# Designing a minibinder for a Streptomyces polysaccharide lyase beta-sandwich domain-containing protein

Target sequence: TLWFDHGTDPRAASYAYLLMPGASRRAVAARARDHRRLTVHANSADRQSVSIPSLGLLAANFWRAGTVGALTASAPASILVRRSARTRTAALHLADPMRGGEPLEIVWRHPVGRVTGHDPGIEILSAGRALRLRLTGGTAGASHHCEVTLG

Starting binder sequence: MSLFVILDPDERFLLLATELPDGGIRGNALYIDRDGEASDYIVEREAGARTATARRPDSTLVIEPEGTDPESIAAALLDRLRRQ

This is the structural model for those sequences.
């Protein structure tokens, strides 16, 4: 099992680990030598957020409404953004982990060309300089999917 | 608090979790099955417990990891989800 210490950042109060179960030893060793590939944006009681630019990943857990980096959530939310530089697209996975029934609005402040597909529970509020989504209630624990081109 | 990102090589499973000051673990897991259907779980294990839960509002999976670390929790959960 491989882990990454997020290095010598003097502001860090905790470790961040990237674990890839089932990866080859060669892939794991290469990852271990490049701590810069994992960025911690938040690790508090209210939220956690990381990005892995080499994999096009941005993830955030919001346990309360708030903002971290380019992501804003109006209520508790689980968000994963998966970007492809090759195709200039992104897939977003959104969930309301609390299932409180309140509408959830998500903003991703990243230019978006167009929305190419989305699950029925997602309403596209705007797509341009930023992507603004509203997730209305859905099946318990279901993640809702949205695909976009990048602007 | 220690932050863990556990990612399946196929990127169909992601656990983003933190170890709380008391030793408990809390996080979210995203799983995408072979049909492309995604599901999200609140993952928790109380400090000192051997079992963990992966919870949705209408269901709770109880999992028994081989170890106490977040990677063990992720492996057990992923195995359970792939068998469904």
């Amino acid at each position: 099992t491989l882990w990454f210490d997020h290095g010598t950042d003097p502001r860090a109060a905790s470790y961040a680990y990237l674990l890839m179960p089932g990866a080859s030893r060669r892939a794991v060793a290469a990852r271990a030598r490049d701590h810069r590939r994992l960025t911690v944006h938040a690790n508090s009681a209210d939220r956690q957020s990381v990005s892995i630019p080499s994999l096009g990943l941005l993830a955030a857990n919001f346990w309360r409404a708030g903002t971290v980096g380019a992501l804003t959530a109006s209520a508790p939310a689980s968000i994963l953004v998966r970007r492809s530089a090759r195709t200039r697209t992104a897939a977003l996975h959104l969930a309301d982990p609390m299932r409180g029934g309140e509408p959830l609005e998500i903003v991703w402040r990243h230019p978006v060309g167009r929305v190419t597909g989305h699950d029925p529970g997602i309403e596209i509020l705007s797509a341009g300089r930023a992507l603004r989504l509203r997730l209305t209630g859905g099946t318990a624990g279901a993640s809702h999917h949205c695909e976009v081109t990048l602007g | 608090m220690s932050l863990f990102v556990i990612l399946d090589p196929d990127e169909r499973f992601l656990l983003l979790a933190t170890e709380l000051p008391d030793g408990g673990i809390r996080g979210n897991a995203l799983y995408i099955d072979r049909d492309g259907e995604a599901s999200d779980y609140i993952v928790e294990r109380e400090a000192g417990a051997r079992t963990a839960t992966a919870r949705r509002p209408d269901s709770t999976l109880v999992i028994e990891p081989e170890g106490t670390d977040p990677e063990s929790i992720a492996a057990a959960l992923l195995d359970r989800l792939r068998r469904q």

Every structure here is computed, and every gain, loss or tie in binding is an estimate rather than a measurement.

## The binder's loops and first strand

If you try E11Q and P57W in the binder, what would you expect for binding? Essentially no change is predicted. Binder Q11 gives up a backbone hydrogen bond to target R82 and rests against target R31 and L55. Binder W57 leaves target A140 for D119, P120 and H144, adding hydrogen bonds as the binder repositions. New contacts need not mean a better design, and the starting binder remains the parent.

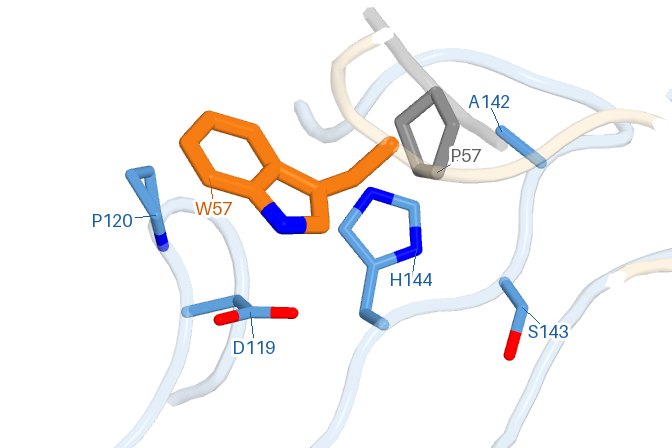
P57W near target D119, P120 and H144, with the old binder overlaid on the new pose, the old side chain gray, the new one orange and target residues blue. Dashes in these pictures mark polar contacts in a single prediction; a bond that most other predictions lack is treated as absent in the text.

Do V5G, R26Q and D40E compromise predicted recognition of the target? Yes, severely, and no reliable complex emerges. In the parent, binder V5 sits against target L18, L38 and V50, binder R26 hydrogen-bonds to the backbone of target A45, and binder D40 bonds to target S78. Glycine removes a hydrophobic side chain and tends to loosen strands, but any of the changes could be responsible.

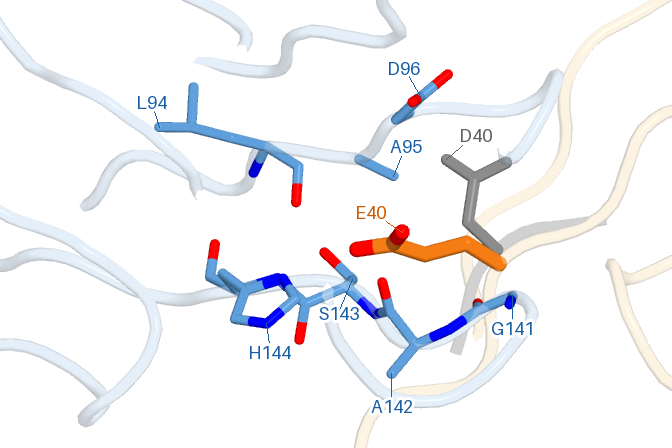
D40E, laid onto the parent's pose, near target A95, G141 and S143.

Would you sort L7F with R26E as a stronger binder, a weaker one or no change? A much weaker one, by prediction, again without a trustworthy placement. Binder L7 normally pairs its backbone with target L19, and binder R26 lies against target W63. A bulkier ring or a reversed charge might disrupt these sites. The parent stays.

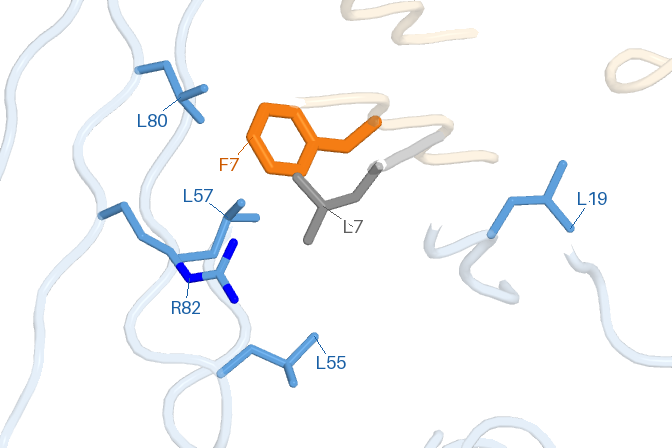
L7F beside target L19, L55 and L57.

Do S2D, V5I and E11K leave computed binding unchanged? Yes, roughly, so they are not kept. Binder D2 turns a glancing contact into a hydrogen bond with the backbone of target Y15, while binder K11 loses the bond to target R82. Binder I5 reproduces valine's contacts, including backbone pairing with target Y17 and L19, as suits another beta-branched hydrophobic residue.

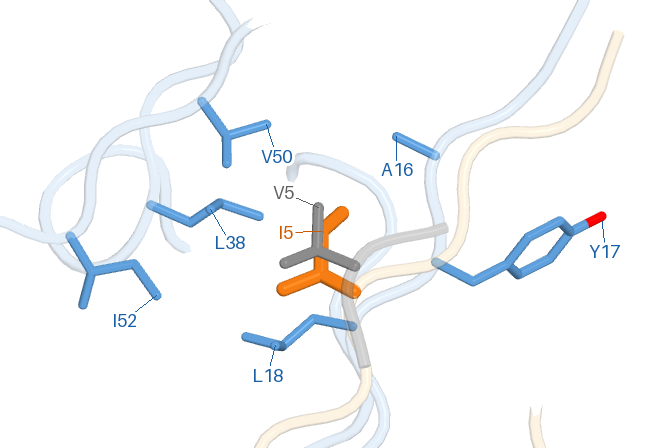
V5I among target L18, L38 and V50.

Is V5L with P9E harmful or helpful to the modelled complex? Helpful, by a large margin, and this variant becomes the parent. Binder L5 keeps target Y17, L38 and V50, loses target L18 and L19, and reaches target I52. Binder E9, in a loop, only grazes target A23, A27 and R31, where proline grazed P21 and A23. Leucine's reach or an acid near arginine might help, but these modest differences do not clearly explain so large a gain.

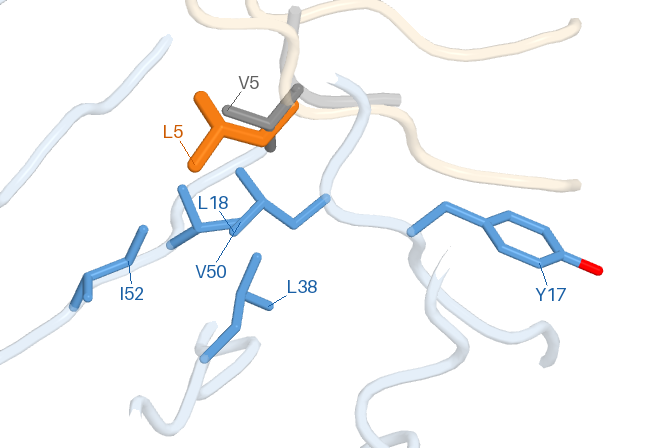
V5L beside target L38, V50 and I52.

## Where the binder's sheet meets the target's

What happens to predicted binding if we go with L7Y and T18Y? It gets much weaker, and the parent stands. Binder Y7 still pairs with target L19 but moves its side-chain contact from target L18 to L55. Binder Y18 stays against target Q48 and loses threonine's hydrogen bond to target N43. Binder L5 also loses target V50, suggesting that the added bulk disturbs neighboring contacts.

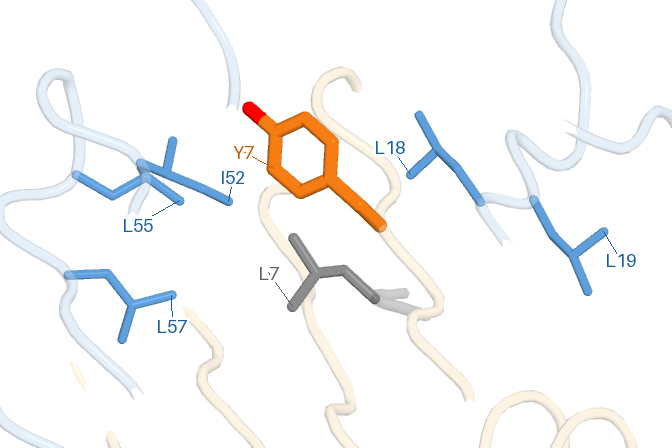
L7Y near target L18, L19 and L55.

What would you anticipate from L7V, I32E and R55M? A steep decline in predicted binding, so none is kept. Binder V7 merely brushes target L18 and no longer pairs with target L19. The binder moves, and its L3 and L5 lose their backbone bonds to target Y15 and Y17. Binder positions 32 and 55 have little target contact before or after, which points tentatively to the shorter side chain at 7.

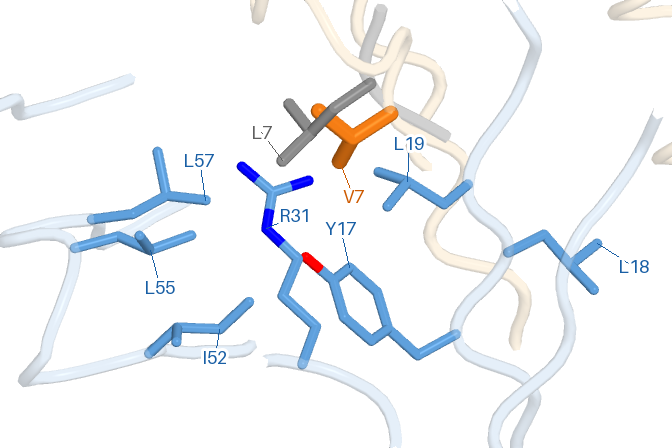
L7V near target L18, L19 and I52.

Do M1F, L3H and L5M compromise recognition in the model? Yes, badly, and they are dropped. Binder F1 loses methionine's hold on target N43 and S44. Binder H3 leaves target V50 and hydrogen-bonds to the backbone of target S44 and A45, while binder M5 slides from target L38 and I52 toward A16 and V40. The strand pairs in a shifted register, and the new bonds apparently cannot repay the lost hydrophobic fit.

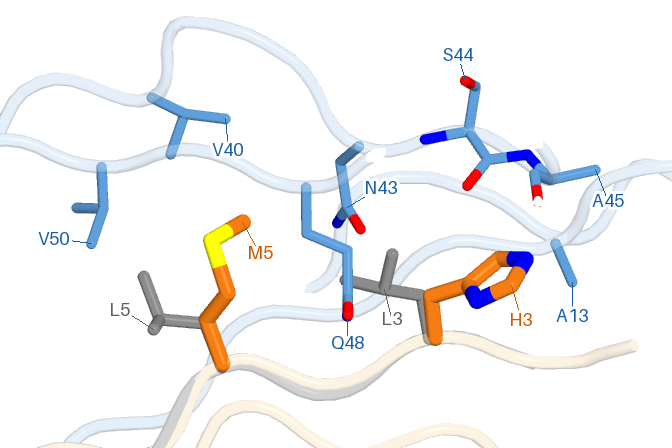
L3H and L5M near target A13, S44, A45 and V50, with the old binder overlaid on the new pose.

Where does L3K with R26P belong: stronger, weaker or no change? Far weaker in the prediction, with no dependable binding arrangement, so the parent is retained. Lysine puts a charge where binder L3 meets target N43, Q48 and V50. Proline removes binder R26's reach to target A45 and W63 and fits poorly in a strand. Either could be enough.

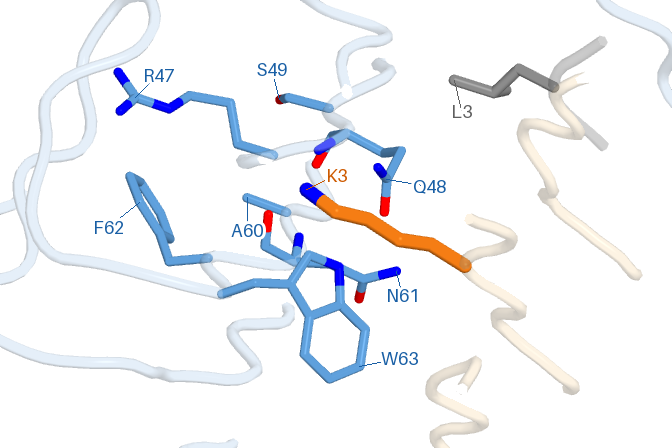
L3K, laid onto the parent's pose, near target Q48, N61 and W63.

Is predicted binding unchanged by E11W and L16Q? No, it falls sharply, and both are discarded. Binder W11 replaces a salt bridge to target R31 with packing against R31 and target L55. Binder L16 is nestled among target Q48, V50, A59, A60 and N61, but glutamine only skims that patch, and the binder shifts. A polar amide is probably a poor match for this largely nonpolar surface.

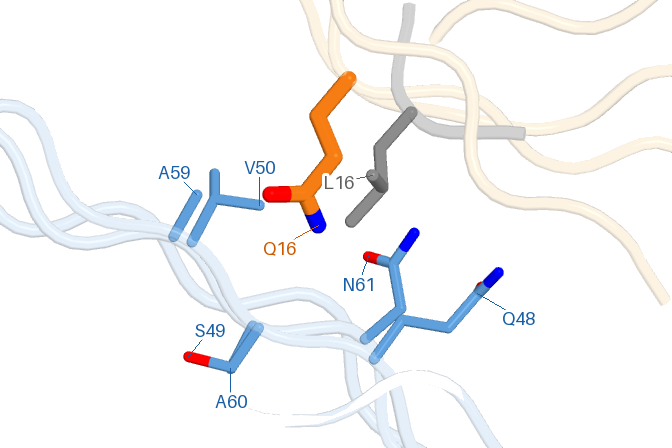
L16Q among target V50, A59, A60 and N61.

Are L7Y and N28Q harmful or helpful? Very harmful to the computed complex, so the parent remains. Binder Y7 turns to target R31 and L55, abandoning target L18 and the pairing with L19. Binder Q28 keeps target S78 and bonds to the backbone of target I79, but loses N61 and W63. The longer amide may overshoot asparagine's partners, though tyrosine could also account for the loss.

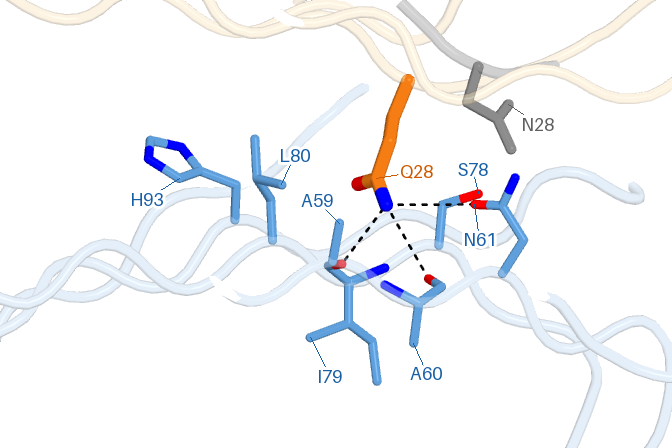
N28Q near target N61, S78 and I79.

## Around target L55, L57 and R82

What becomes of binding with L7E and E9N? It is predicted to weaken, and neither is carried forward. Binder E7 forms a salt bridge with target R82 but gives up target L18 and L19 as the binder moves. Binder N9 loses even glutamate's faint contacts. The new charge pair seems a poor trade for strand pairing and hydrophobic contact.

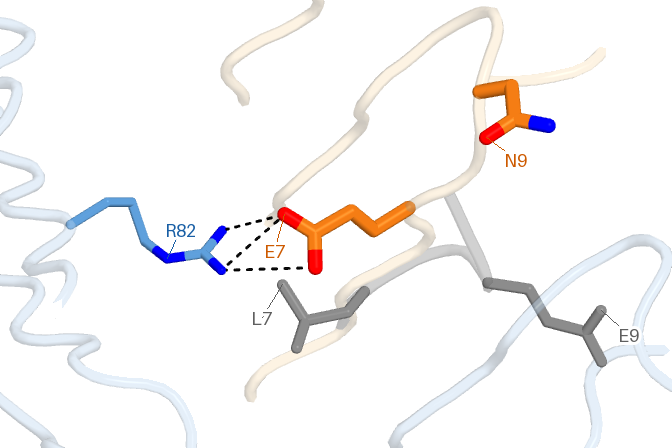
L7E and E9N with target R82, the old binder overlaid on the new pose.

If you try E11H and L14F, what do you expect? An improvement in predicted binding, making this variant the parent. Binder H11 exchanges the salt bridge to target R31 for contact with target L55. Binder F14 keeps leucine's partners, target L57 and L80, and its larger ring may cover them better. The binder's first residues also gain contacts, so neither change can claim the credit alone.

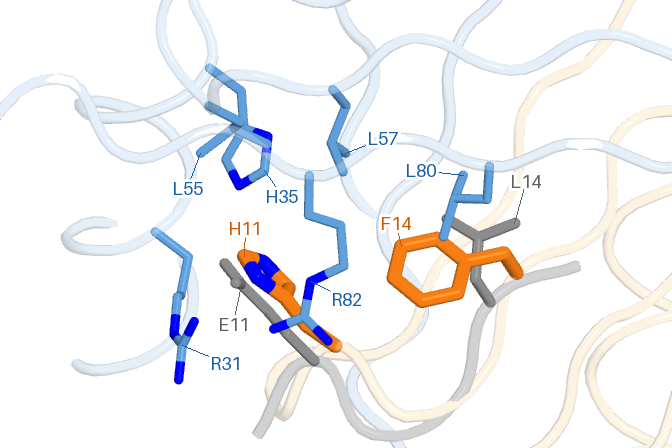
E11H and L14F near target R31, L55, L57 and L80.

Do L7P, D8N and F14Q compromise recognition? Yes, modelled binding declines, and the parent holds. Binder P7 touches target L18 but loses the backbone bonds to target Y17 and L19; proline has no amide hydrogen to donate. Binder N8 loses an already faint contact. Binder Q14 scarcely reaches target L57 and L80, which probably prefer a nonpolar partner.

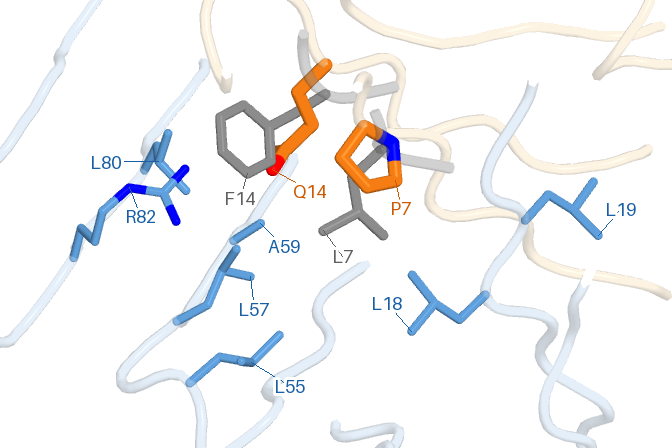
L7P and F14Q near target L18, L19, L57 and L80.

## Across the binder's sheet

How would you sort L7I, D40H and I42V: stronger, weaker or no change? Stronger, by prediction, and together they form the new parent. Binder I7 keeps the pairing with target L19, loses that with Y17 and presses against L18. Binder H40 gives up the bond to target S78 but adds target P97 and S143 to its contact with A95, and bonds to the backbone of G141. Binder V42 keeps target P97 and releases W63. Histidine's broader contact may contribute, though no variant isolates it.

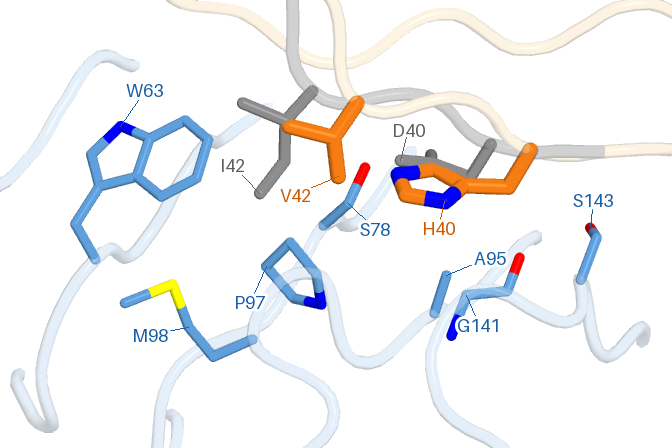
D40H and I42V near target W63, A95, P97 and S143.

Do L3V and T18Y leave predicted binding unchanged? Yes, about the same, so the parent stays. Binder V3 retains target Y15, N43, Q48 and V50 and trades A16 for V40. Binder Y18 loses the hydrogen bond to target N43 but gains target W63. Tyrosine is tolerable here, which suggests that L7Y drove the earlier loss when paired with T18Y, although the parents differ.

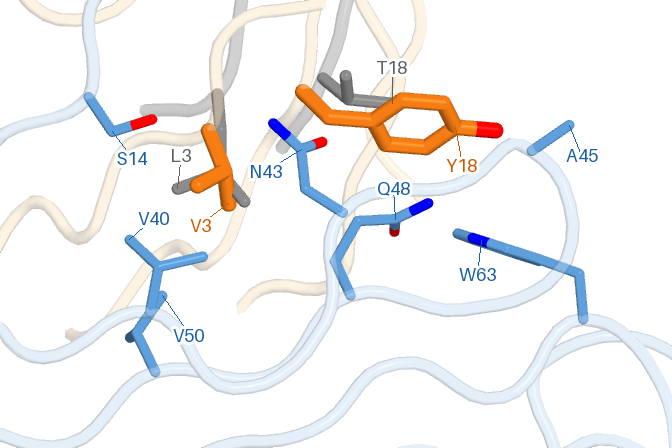
L3V and T18Y near target N43, Q48, V50 and W63.

Do H11M and R56F harm or help the modelled complex? Neither; they are roughly neutral and are not adopted. Binder M11 keeps histidine's backbone bond to target R82 and adds side-chain contact with R82 and target L55. Binder F56 loses a backbone bond to target R99. These effects may cancel, or both may be minor.

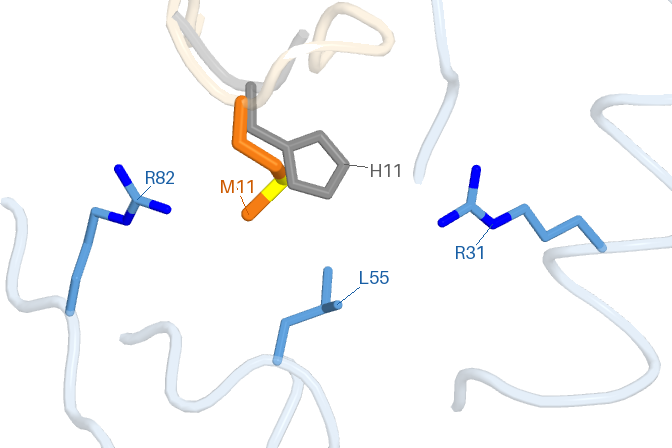
H11M near target R31, L55 and R82.

What happens if we go with L5V and I6V? Predicted binding hardly moves, and the parent is kept. Binder V5 gives up target I52 and regains L18 and the pairing with L19. Binder V6 keeps target L19 and adds P21. Valine works at position 5 in this setting, which cautions against crediting leucine alone for the earlier gain.

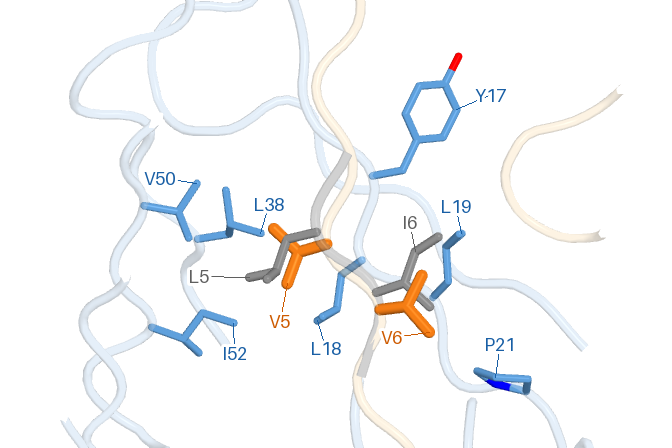
L5V and I6V near target L18, L19, P21 and I52.

## What the target wants

The best design carries V5L, L7I, P9E, E11H, L14F, D40H and I42V. It is predicted to bind far better than the starting binder, with a confidently modelled interface.

Its sequence: MSLFLIIDEDHRFFLLATELPDGGIRGNALYIDRDGEASHYVVEREAGARTATARRPDSTLVIEPEGTDPESIAAALLDRLRRQ

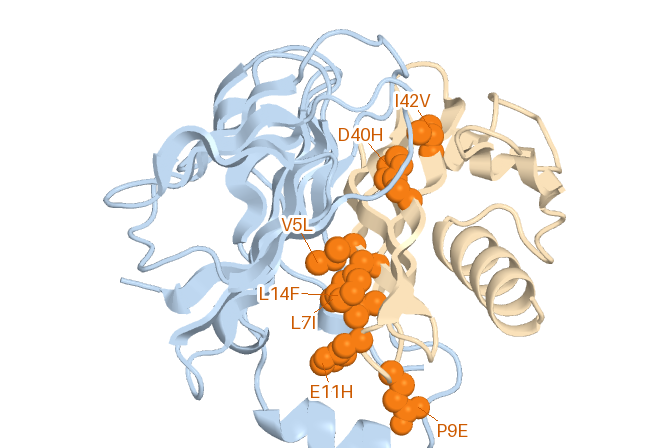
The final complex, with the target pale blue, the binder pale orange and side chains that differ from the start as orange spheres.

The predictions favor a binder whose first strand extends the target's sheet, with binder positions 3, 5 and 7 pairing with target Y15, Y17 and L19. Their side chains should be aliphatic: leucine or valine at 3, leucine, valine or isoleucine at 5, and isoleucine or leucine at 7, covering target L18, L38, V50 and I52. Position 7 appears choosy, since every variant with an aromatic, valine, glutamate or proline there fares worse, though always alongside other changes.

On the binder's second strand, the predictions favor phenylalanine or leucine at 14 against target L57 and L80, and leucine at 16 against target V50 and A59. They also support keeping binder R26 and N28, which hydrogen-bond to target A45 and N61 and flank W63. Binder H40 with V42 suits the area around target P97, while binder position 11 accepts varied side chains.

The changes to avoid, by these estimates, put polar or charged groups on the hydrophobic patches, put glycine or proline in the contacting strands, or gain a hydrogen bond or salt bridge at the cost of the strand's register.